Reshaping a minibinder against a FeoC domain protein

The starting design is a helical minibinder of 90 residues that lays its fourth helix against the target, with some help from its third. The target is a bacterial transcriptional regulator, an HTH-type FeoC domain-containing protein.

Target sequence: MTPSAVRDYLRERGSAPLSDVALHFDAGEDAVRAVLDLWVAKGRVRALTDGAGCSKAGTCGCTCKAEEIFEWIGERRLAG

Starting binder: SPMLRRIHRELREIVRTLRRNGVPESDVRAGERLIRRAGYRRAALRRAVRELSRIADRAIAVARRAGAERRRRVFMDADDQLIDINYQLN

The two are predicted to dock like this:
């Protein structure tokens, strides 16, 4: 597992839960998080808290366990 | 170490890319000097990576302000490669 491999996986998926990334690379979540944090620090990826607003939203938010979701935000796409 | 020799070569290629894409010659020469002085020593190569990262960050900022999006992307790709290299050195 290298930072570029994780970047490429996430770039293709658009976003993924930390657990999905860890499963894909057959790696520990802490190791994967450390790599993803490198890309967050560089502004290529952002961390999202899925379900963080669950209790506030209320109506169907029976599942309030926060998931760490990482989203590829990359760079602007430019024509040619 | 084959890994350290490969990293040394990759850093030299990054510097060439920065030069071709308009990074000031003073920054390019500073990077080249650090890489050359580092040889194949891990700690010295880590220092060269840190300096090249700073150079790339400045180049990205300049390209962004100038609206030079193709150059900005080239510099971001170089910066991403430096992340991989740093990971391998740790």
């Amino acid at each position: 597992m290298t930072p570029s491999a994780v970047r490429d996986y996430l770039r293709e998926r658009g976003s993924a839960p930390l657990s999905d990334v860890a499963l894909h690379f057959d790696a520990g979540e802490d190791a994967v998080r450390a790599v993803l944090d490198l890309w967050v620090a560089k502004g290529r990826v952002r961390a999202l808290t899925d379900g963080a607003g669950c209790s506030k939203a209320g109506t169907c938010g029976c599942t309030c366990k926060a998931e760490e979701i990482f989203e590829w935000i990359g760079e602007r796409r430019l024509a040619g | 170490s084959p890994m350290l020799r490969r990293i040394h070569r990759e850093l030299r290629e990054i510097v060439r890319t920065l030069r071709r894409n308009g990074v000031p010659e003073s920054d390019v020469r500073a990077g080249e000097r650090l890489i050359r002085r580092a040889g194949y020593r891990r700690a010295a190569l880590r220092r060269a990576v840190r300096e090249l990262s700073r150079i790339a960050d400045r180049a990205i900022a300049v390209a962004r302000r100038a609206g030079a999006e193709r150059r900005r992307r080239v510099f971001m790709d170089a910066d991403d490669q430096l992340i991989d290299i740093n990971y391998q050195l740790n």

All structures here, and all verdicts on whether a change helps binding, are computed rather than measured.

The binder's I83 rests against target P3, L38, W39 and K42, with its Y87 nearby on target P3 and V35. Binder D80 forms salt bridges to target R7 and R44, while binder D57 and D79 pair with target K42. The binder's D84 hydrogen bonds to target S4, and the backbone of its M76 to target R44. Each variant changes only the binder and is built on the best design so far, called the reference.

The first variant combines E69->P, D77->E and I83->V. E69 has no steady contact, D77 sits near the like-charged target E75, and I83 occupies the patch around target W39. The predicted effect is positive, and this becomes the reference. V83 keeps the same partners with less bulk, while P69 and E77 make no steady contact. Less repulsion or an easier fit could explain the gain.

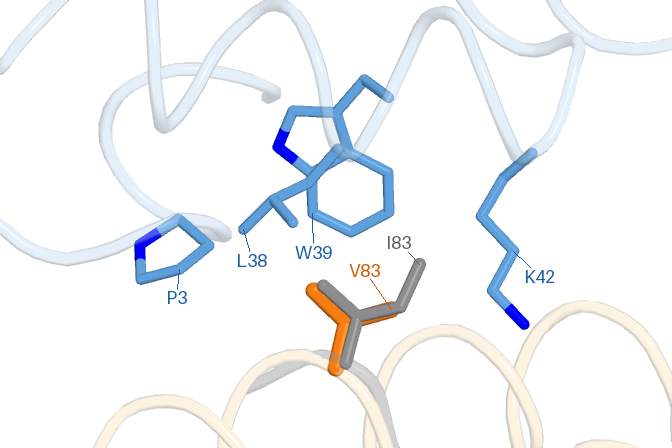
I83->V beside target P3, L38, W39 and K42, with the old side chain gray, the new one orange and target residues blue. Throughout, dashed lines are the polar contacts of just the one model drawn; the description keeps to bonds found in a majority of the models.

Next come R64->K, R72->E and D79->T. In the reference, R64 touches target L78, R72 pairs with target E75, and D79 bridges target K42 and R44. The calculation finds little difference, so the reference stays. K64 now pairs with target E75, E72 brings a like charge near it, and T79 hydrogen bonds to target R44. The new attractions may offset the lost ones.

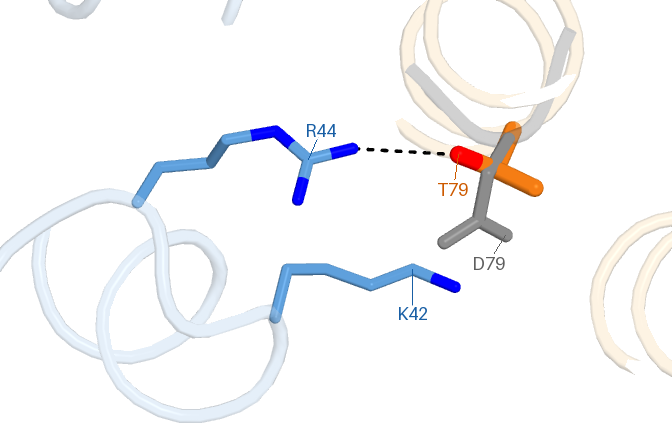
D79->T with target K42 and R44.

I60->M, R64->N and D80->N alter a glancing contact with target R44, the packing on target L78 and the salt bridges to target R7 and R44. The variant comes out far behind in the prediction. It has no reliable placement on the target, but neutralizing the acid between those arginines is a plausible cause.

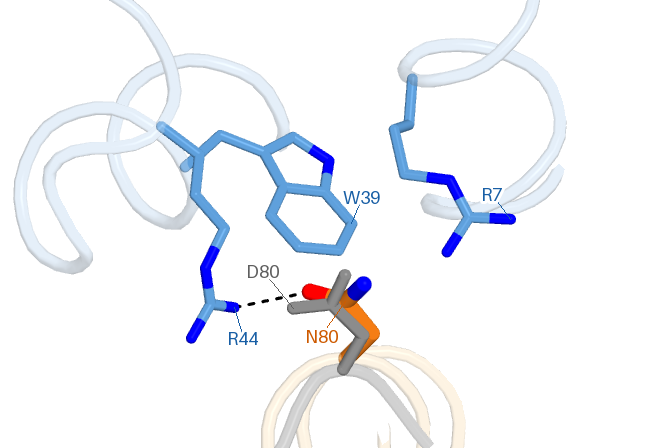
D80->N among target R7, W39 and R44.

Another variant carries S53->E, R64->N and V83->I. S53 grazes target K42, R64 lies against target L78, and V83 fills the patch at target W39. The calculation disfavors it. E53 and N64 hold no steady contact, I83 meets the same residues as valine, and binder Y87 gains target T2. The lost L78 contact or the added bulk may be responsible.

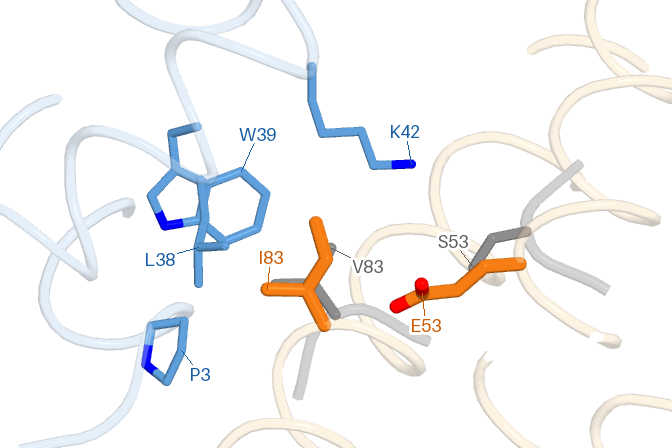
V83->I and S53->E with target P3, L38, W39 and K42.

R73->K, D84->T and Y87->I replace residues that meet target E75, S4 and P3, respectively. The predicted effect is strongly negative, and the model cannot place the binder with confidence. Threonine may fail to reproduce aspartate's hydrogen bonds, and isoleucine lacks the reach of the tyrosine ring.

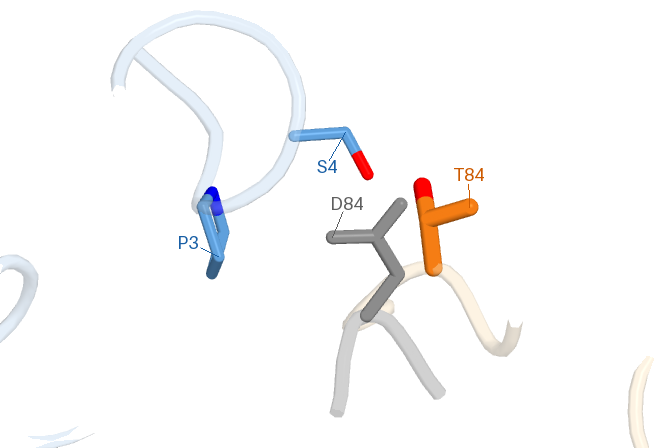
D84->T near target P3 and S4, overlaid on the reference pose.

With S53->V, R72->K and D80->Q, the contacts in play are a light touch on target K42, a salt bridge to target E75 and the pairing with target R7 and R44. This set is computed to be highly unfavorable. No dependable complex emerges, and the loss of charge at binder position 80 is again a likely suspect.

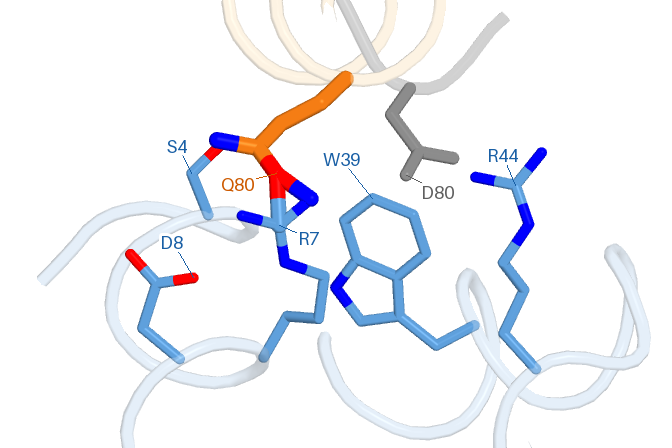
D80->Q with target S4, R7, D8, W39 and R44.

R64->K, R73->H and V83->A change side chains that rest on target L78, E75 and the W39 patch, respectively. The prediction puts the variant well behind, with its position on the target uncertain. Alanine may be too small to cover the nonpolar patch, although the accompanying substitutions could contribute.

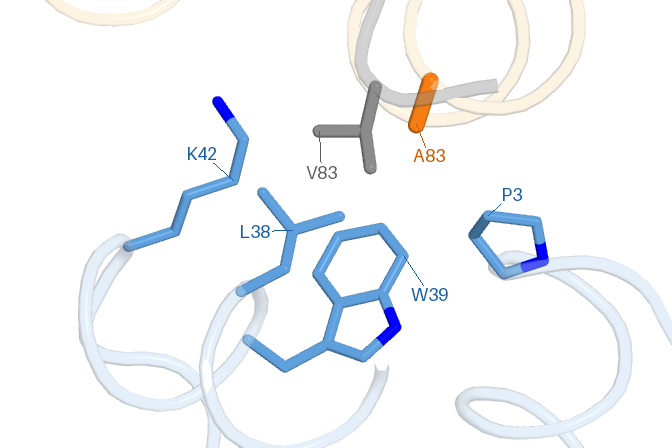
V83->A facing target P3, L38, W39 and K42.

R72->L, D84->S and Y87->F act on the salt bridge to target E75, the hydrogen bonds to target S4 and the packing on target P3. Here the predicted effect is negative. L72 finds target L78, and F87 spreads across target P3, V35 and L38. S84 still bonds to target S4 but no longer to its backbone, which may outweigh those gains. Binder D79 and V83 also lose some packing.

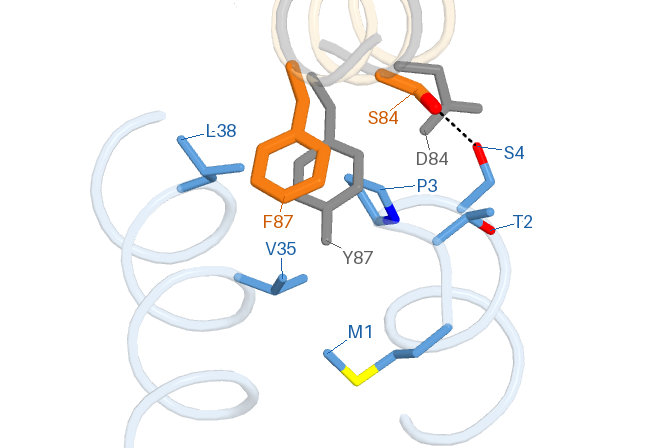
Y87->F and D84->S near target P3, S4, V35 and L38.

R64->M, R72->S and D84->L replace partners of target L78, E75 and S4. The calculation strongly disfavors the combination. M64 keeps target L78, S72 has no steady partner, and L84 lies against target P3, S4 and W39. A leucine side chain cannot hydrogen bond, and it may also shift the helix, since binder V83 loses target P3 and L38.

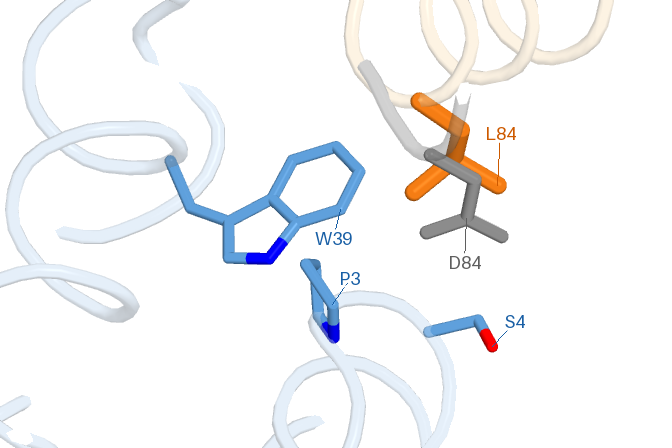
D84->L beside target P3, S4 and W39.

An aromatic set, R64->F, R72->Y and Y87->F, changes residues touching target L78, E75 and P3. It comes out behind in the prediction. F64 contacts target R77 and L78, Y72 also meets that leucine, and F87 covers target P3 and V35. The extra packing apparently does not repay the loss of the charges or of the hydroxyl on binder Y87.

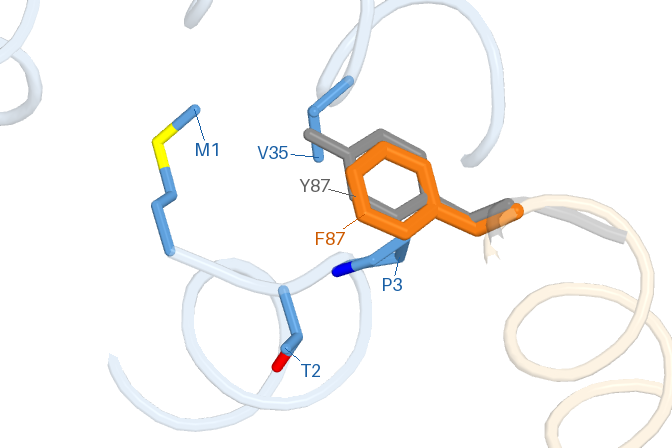
Y87->F with target M1, T2, P3 and V35.

In the variant with I55->V, D57->E and Q88->M, only D57 starts with a steady contact, its salt bridge to target K42. The calculation favors this design, and it becomes the reference. E57 keeps the bridge, V55 and M88 stay out of steady contact, and binder M76 loses its backbone bond to target R44. Glutamate may reach the lysine more comfortably, but the contacts do not explain the gain.

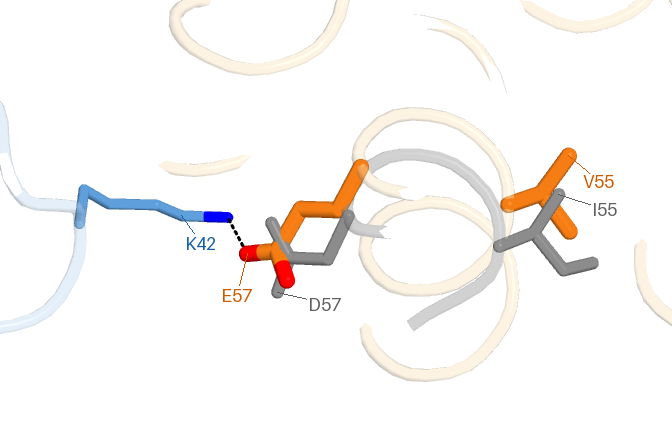
D57->E and I55->V with target K42.

R64->K, M76->F and Y87->N follow. R64 lies on target L78, M76 on target R44, and Y87 on target P3 and V35. The result is computed to be very unfavorable, with no trustworthy arrangement to inspect. Small, polar asparagine probably suits the proline and valine poorly, and rigid phenylalanine may not fit where methionine does.

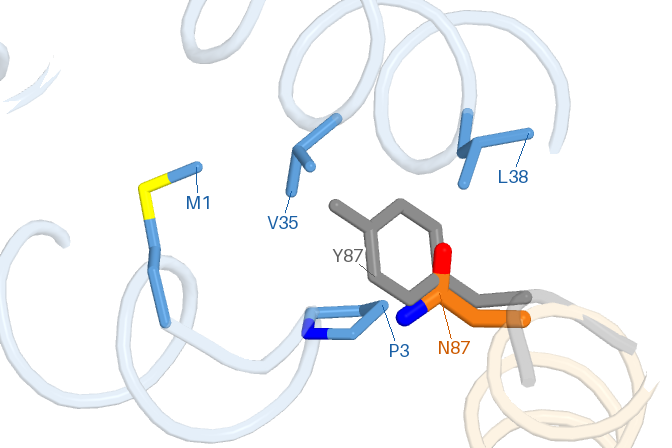
Y87->N near target M1, P3, V35 and L38.

R72->T, R73->A and D84->Q replace arginines that by now lack steady contacts, along with the aspartate bonded to target S4. This variant comes out ahead in the prediction and is carried forward as the reference. Q84 preserves the hydrogen bonds, including the one to the serine's backbone, so no charge seems necessary there. T72 and A73 have no steady partners. Binder M76 regains its backbone bond to target R44 and binder D80 adds packing there, though some packing on target L78 and P3 goes. Shedding positive charge may help against this basic surface.

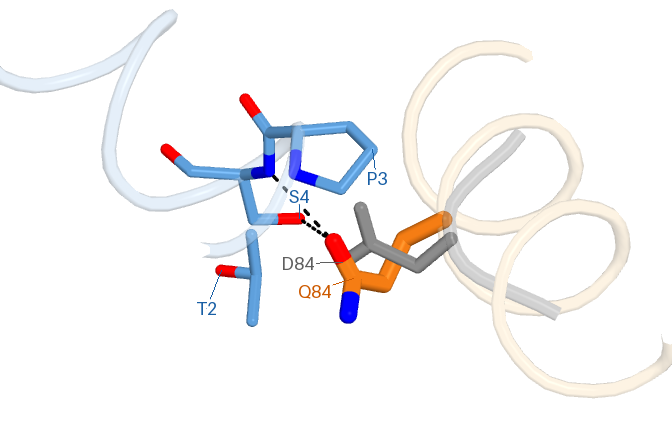
D84->Q beside target T2, P3 and S4.

D79->R, D80->G and V83->Q change the acids paired with target K42, R44 and R7, and the valine on target L38, W39 and K42. The predicted effect is large and negative, and the binder finds no convincing position. Likely reasons include a positive charge facing basic residues, a glycine loosening the helix and a polar group on the nonpolar patch.

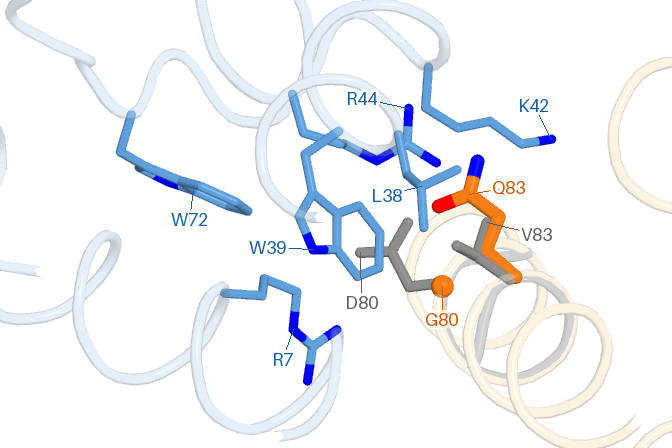
D80->G and V83->Q overlaid on the reference pose, with target R7, L38, W39, K42 and R44.

E57->D, I60->G and Y87->V shorten residues that pair with target K42, brush target R44 and rest on target P3. The variant falls far behind in the prediction. D57 and G60 make no steady contact, V87 only skims target L38, and binder Q84 loses its packing on target S4. Aspartate formed the bridge in the starting design, so its failure here may reflect glycine unsettling the third helix.

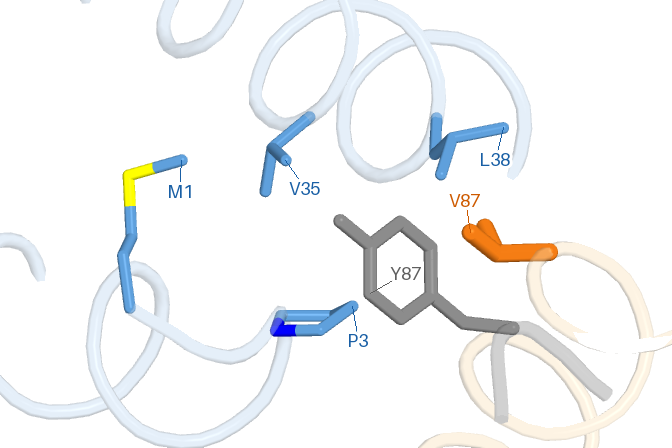
Y87->V with target M1, P3, V35 and L38.

Next are E77->Q, D80->E and V83->P. In this reference E77 pairs with target R7, D80 with target R7 and R44, and V83 covers the patch at target W39. The calculation heavily disfavors the set. E80 keeps its bridges and even adds target R11, but Q77 disengages and P83 loses target L38. Proline tends to disrupt helices, which may overwhelm any benefit from the longer acid.

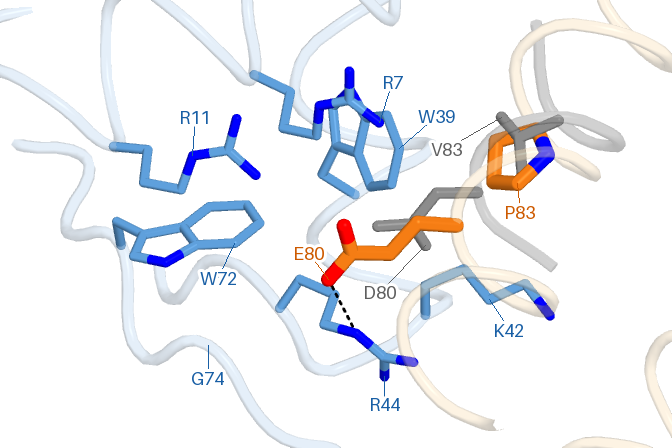
D80->E and V83->P among target R7, R11, W39, K42 and R44.

R64->I, D79->V and V83->I affect a faint contact with target L78, the bridges to target K42 and R44, and the packing around target W39. Together they are computed to be strongly unfavorable, leaving the binding geometry unresolved. Unlike the threonine tolerated earlier, V79 has no hydroxyl to offer target R44, and I83 may add crowding.

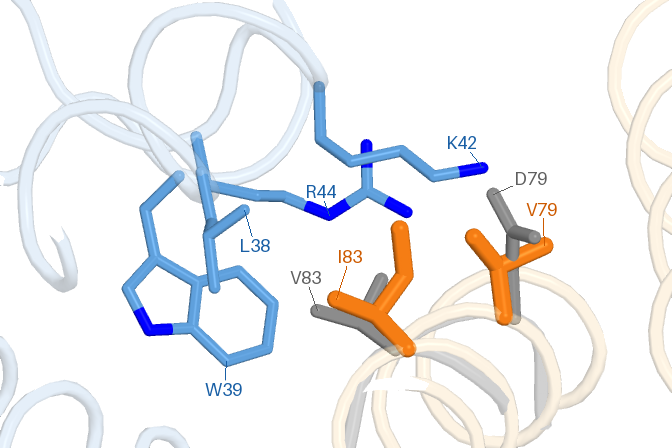
V83->I and D79->V on the reference pose, with target L38, W39, K42 and R44.

E57->R, T72->R and M76->K each introduce a positive charge. E57 pairs with target K42, T72 has no steady partner, and M76 lies along target R44, G74 and E75. The prediction leaves this variant a long way behind, without a credible docking. Repulsion from target K42 and R44 is a reasonable explanation.

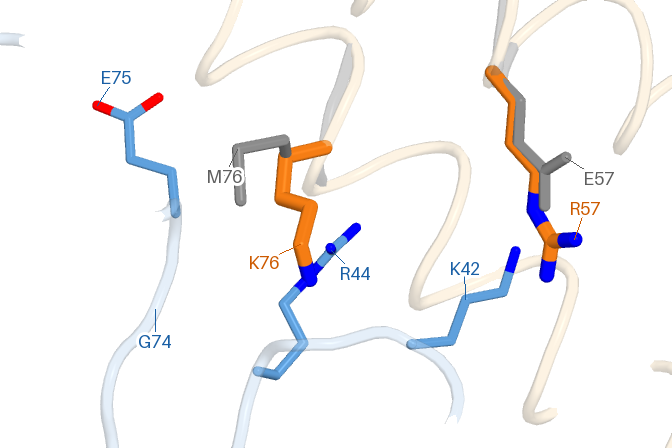
M76->K and E57->R on the reference pose, near target K42, R44, G74 and E75.

E77->Q, Q84->I and Y87->V replace partners of target R7, S4 and P3. The predicted effect is sharply negative. Q77 gives up the salt bridge, I84 trades the hydrogen bonds for contact with target W39, and V87 touches target P3 and L38. Binder D79, D80 and V83 all lose some packing, suggesting that the helix sits less well without those polar links.

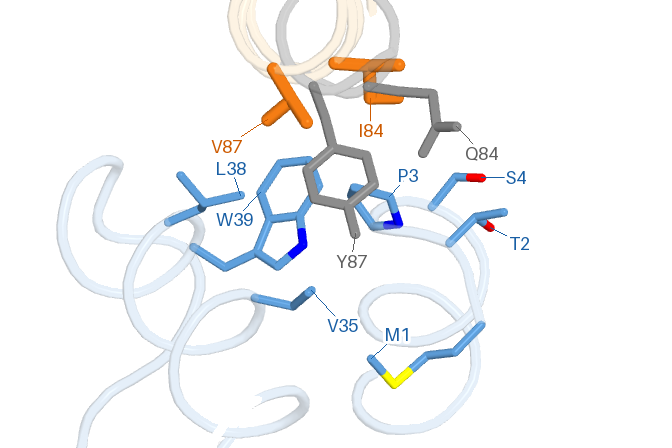
Q84->I and Y87->V with target P3, S4, V35, L38 and W39.

The best design overall carries I55->V, D57->E, E69->P, R72->T, R73->A, D77->E, I83->V, D84->Q and Q88->M. It comes out far ahead of the start in the prediction, and its interface is modelled with confidence.

Final binder: SPMLRRIHRELREIVRTLRRNGVPESDVRAGERLIRRAGYRRAALRRAVRELSRVAERAIAVARRAGAPRRTAVFMEADDQLVQINYMLN

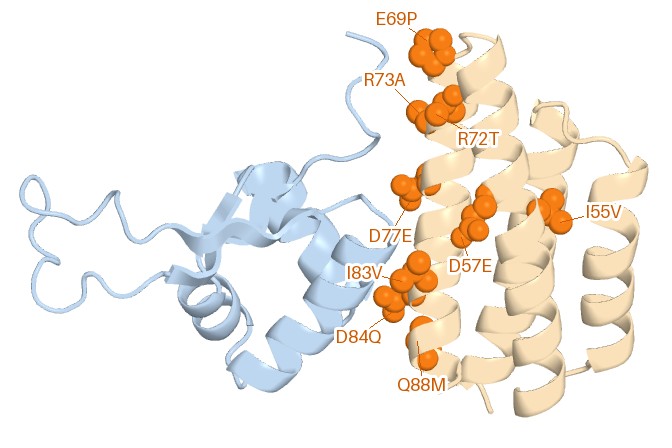
The final complex, with the target pale blue, the binder pale orange and side chains that differ from the start as orange spheres.

Because substitutions always came in groups, the lessons for single positions are inferences. The predictions favor a binder that turns an acidic face toward target R7, K42 and R44, centered on its D80 and supported by its E57, E77 and D79. Every variant without an acid at position 80 fares far worse, whereas position 79 accepts a hydrogen-bonding threonine in one combination.

Beside those acids, the predictions favor a compact valine at binder position 83 against target L38 and W39, a flexible methionine at 76 along target R44, and a tyrosine at 87 over target P3. Binder position 84 does best with a side chain that hydrogen bonds to target S4 and its backbone, as glutamine and aspartate do. The changes to avoid, by these calculations, are positive charges facing the basic residues, nonpolar side chains at 84, smaller replacements for the ring at 87, and glycine or proline within the contacting stretches of helix.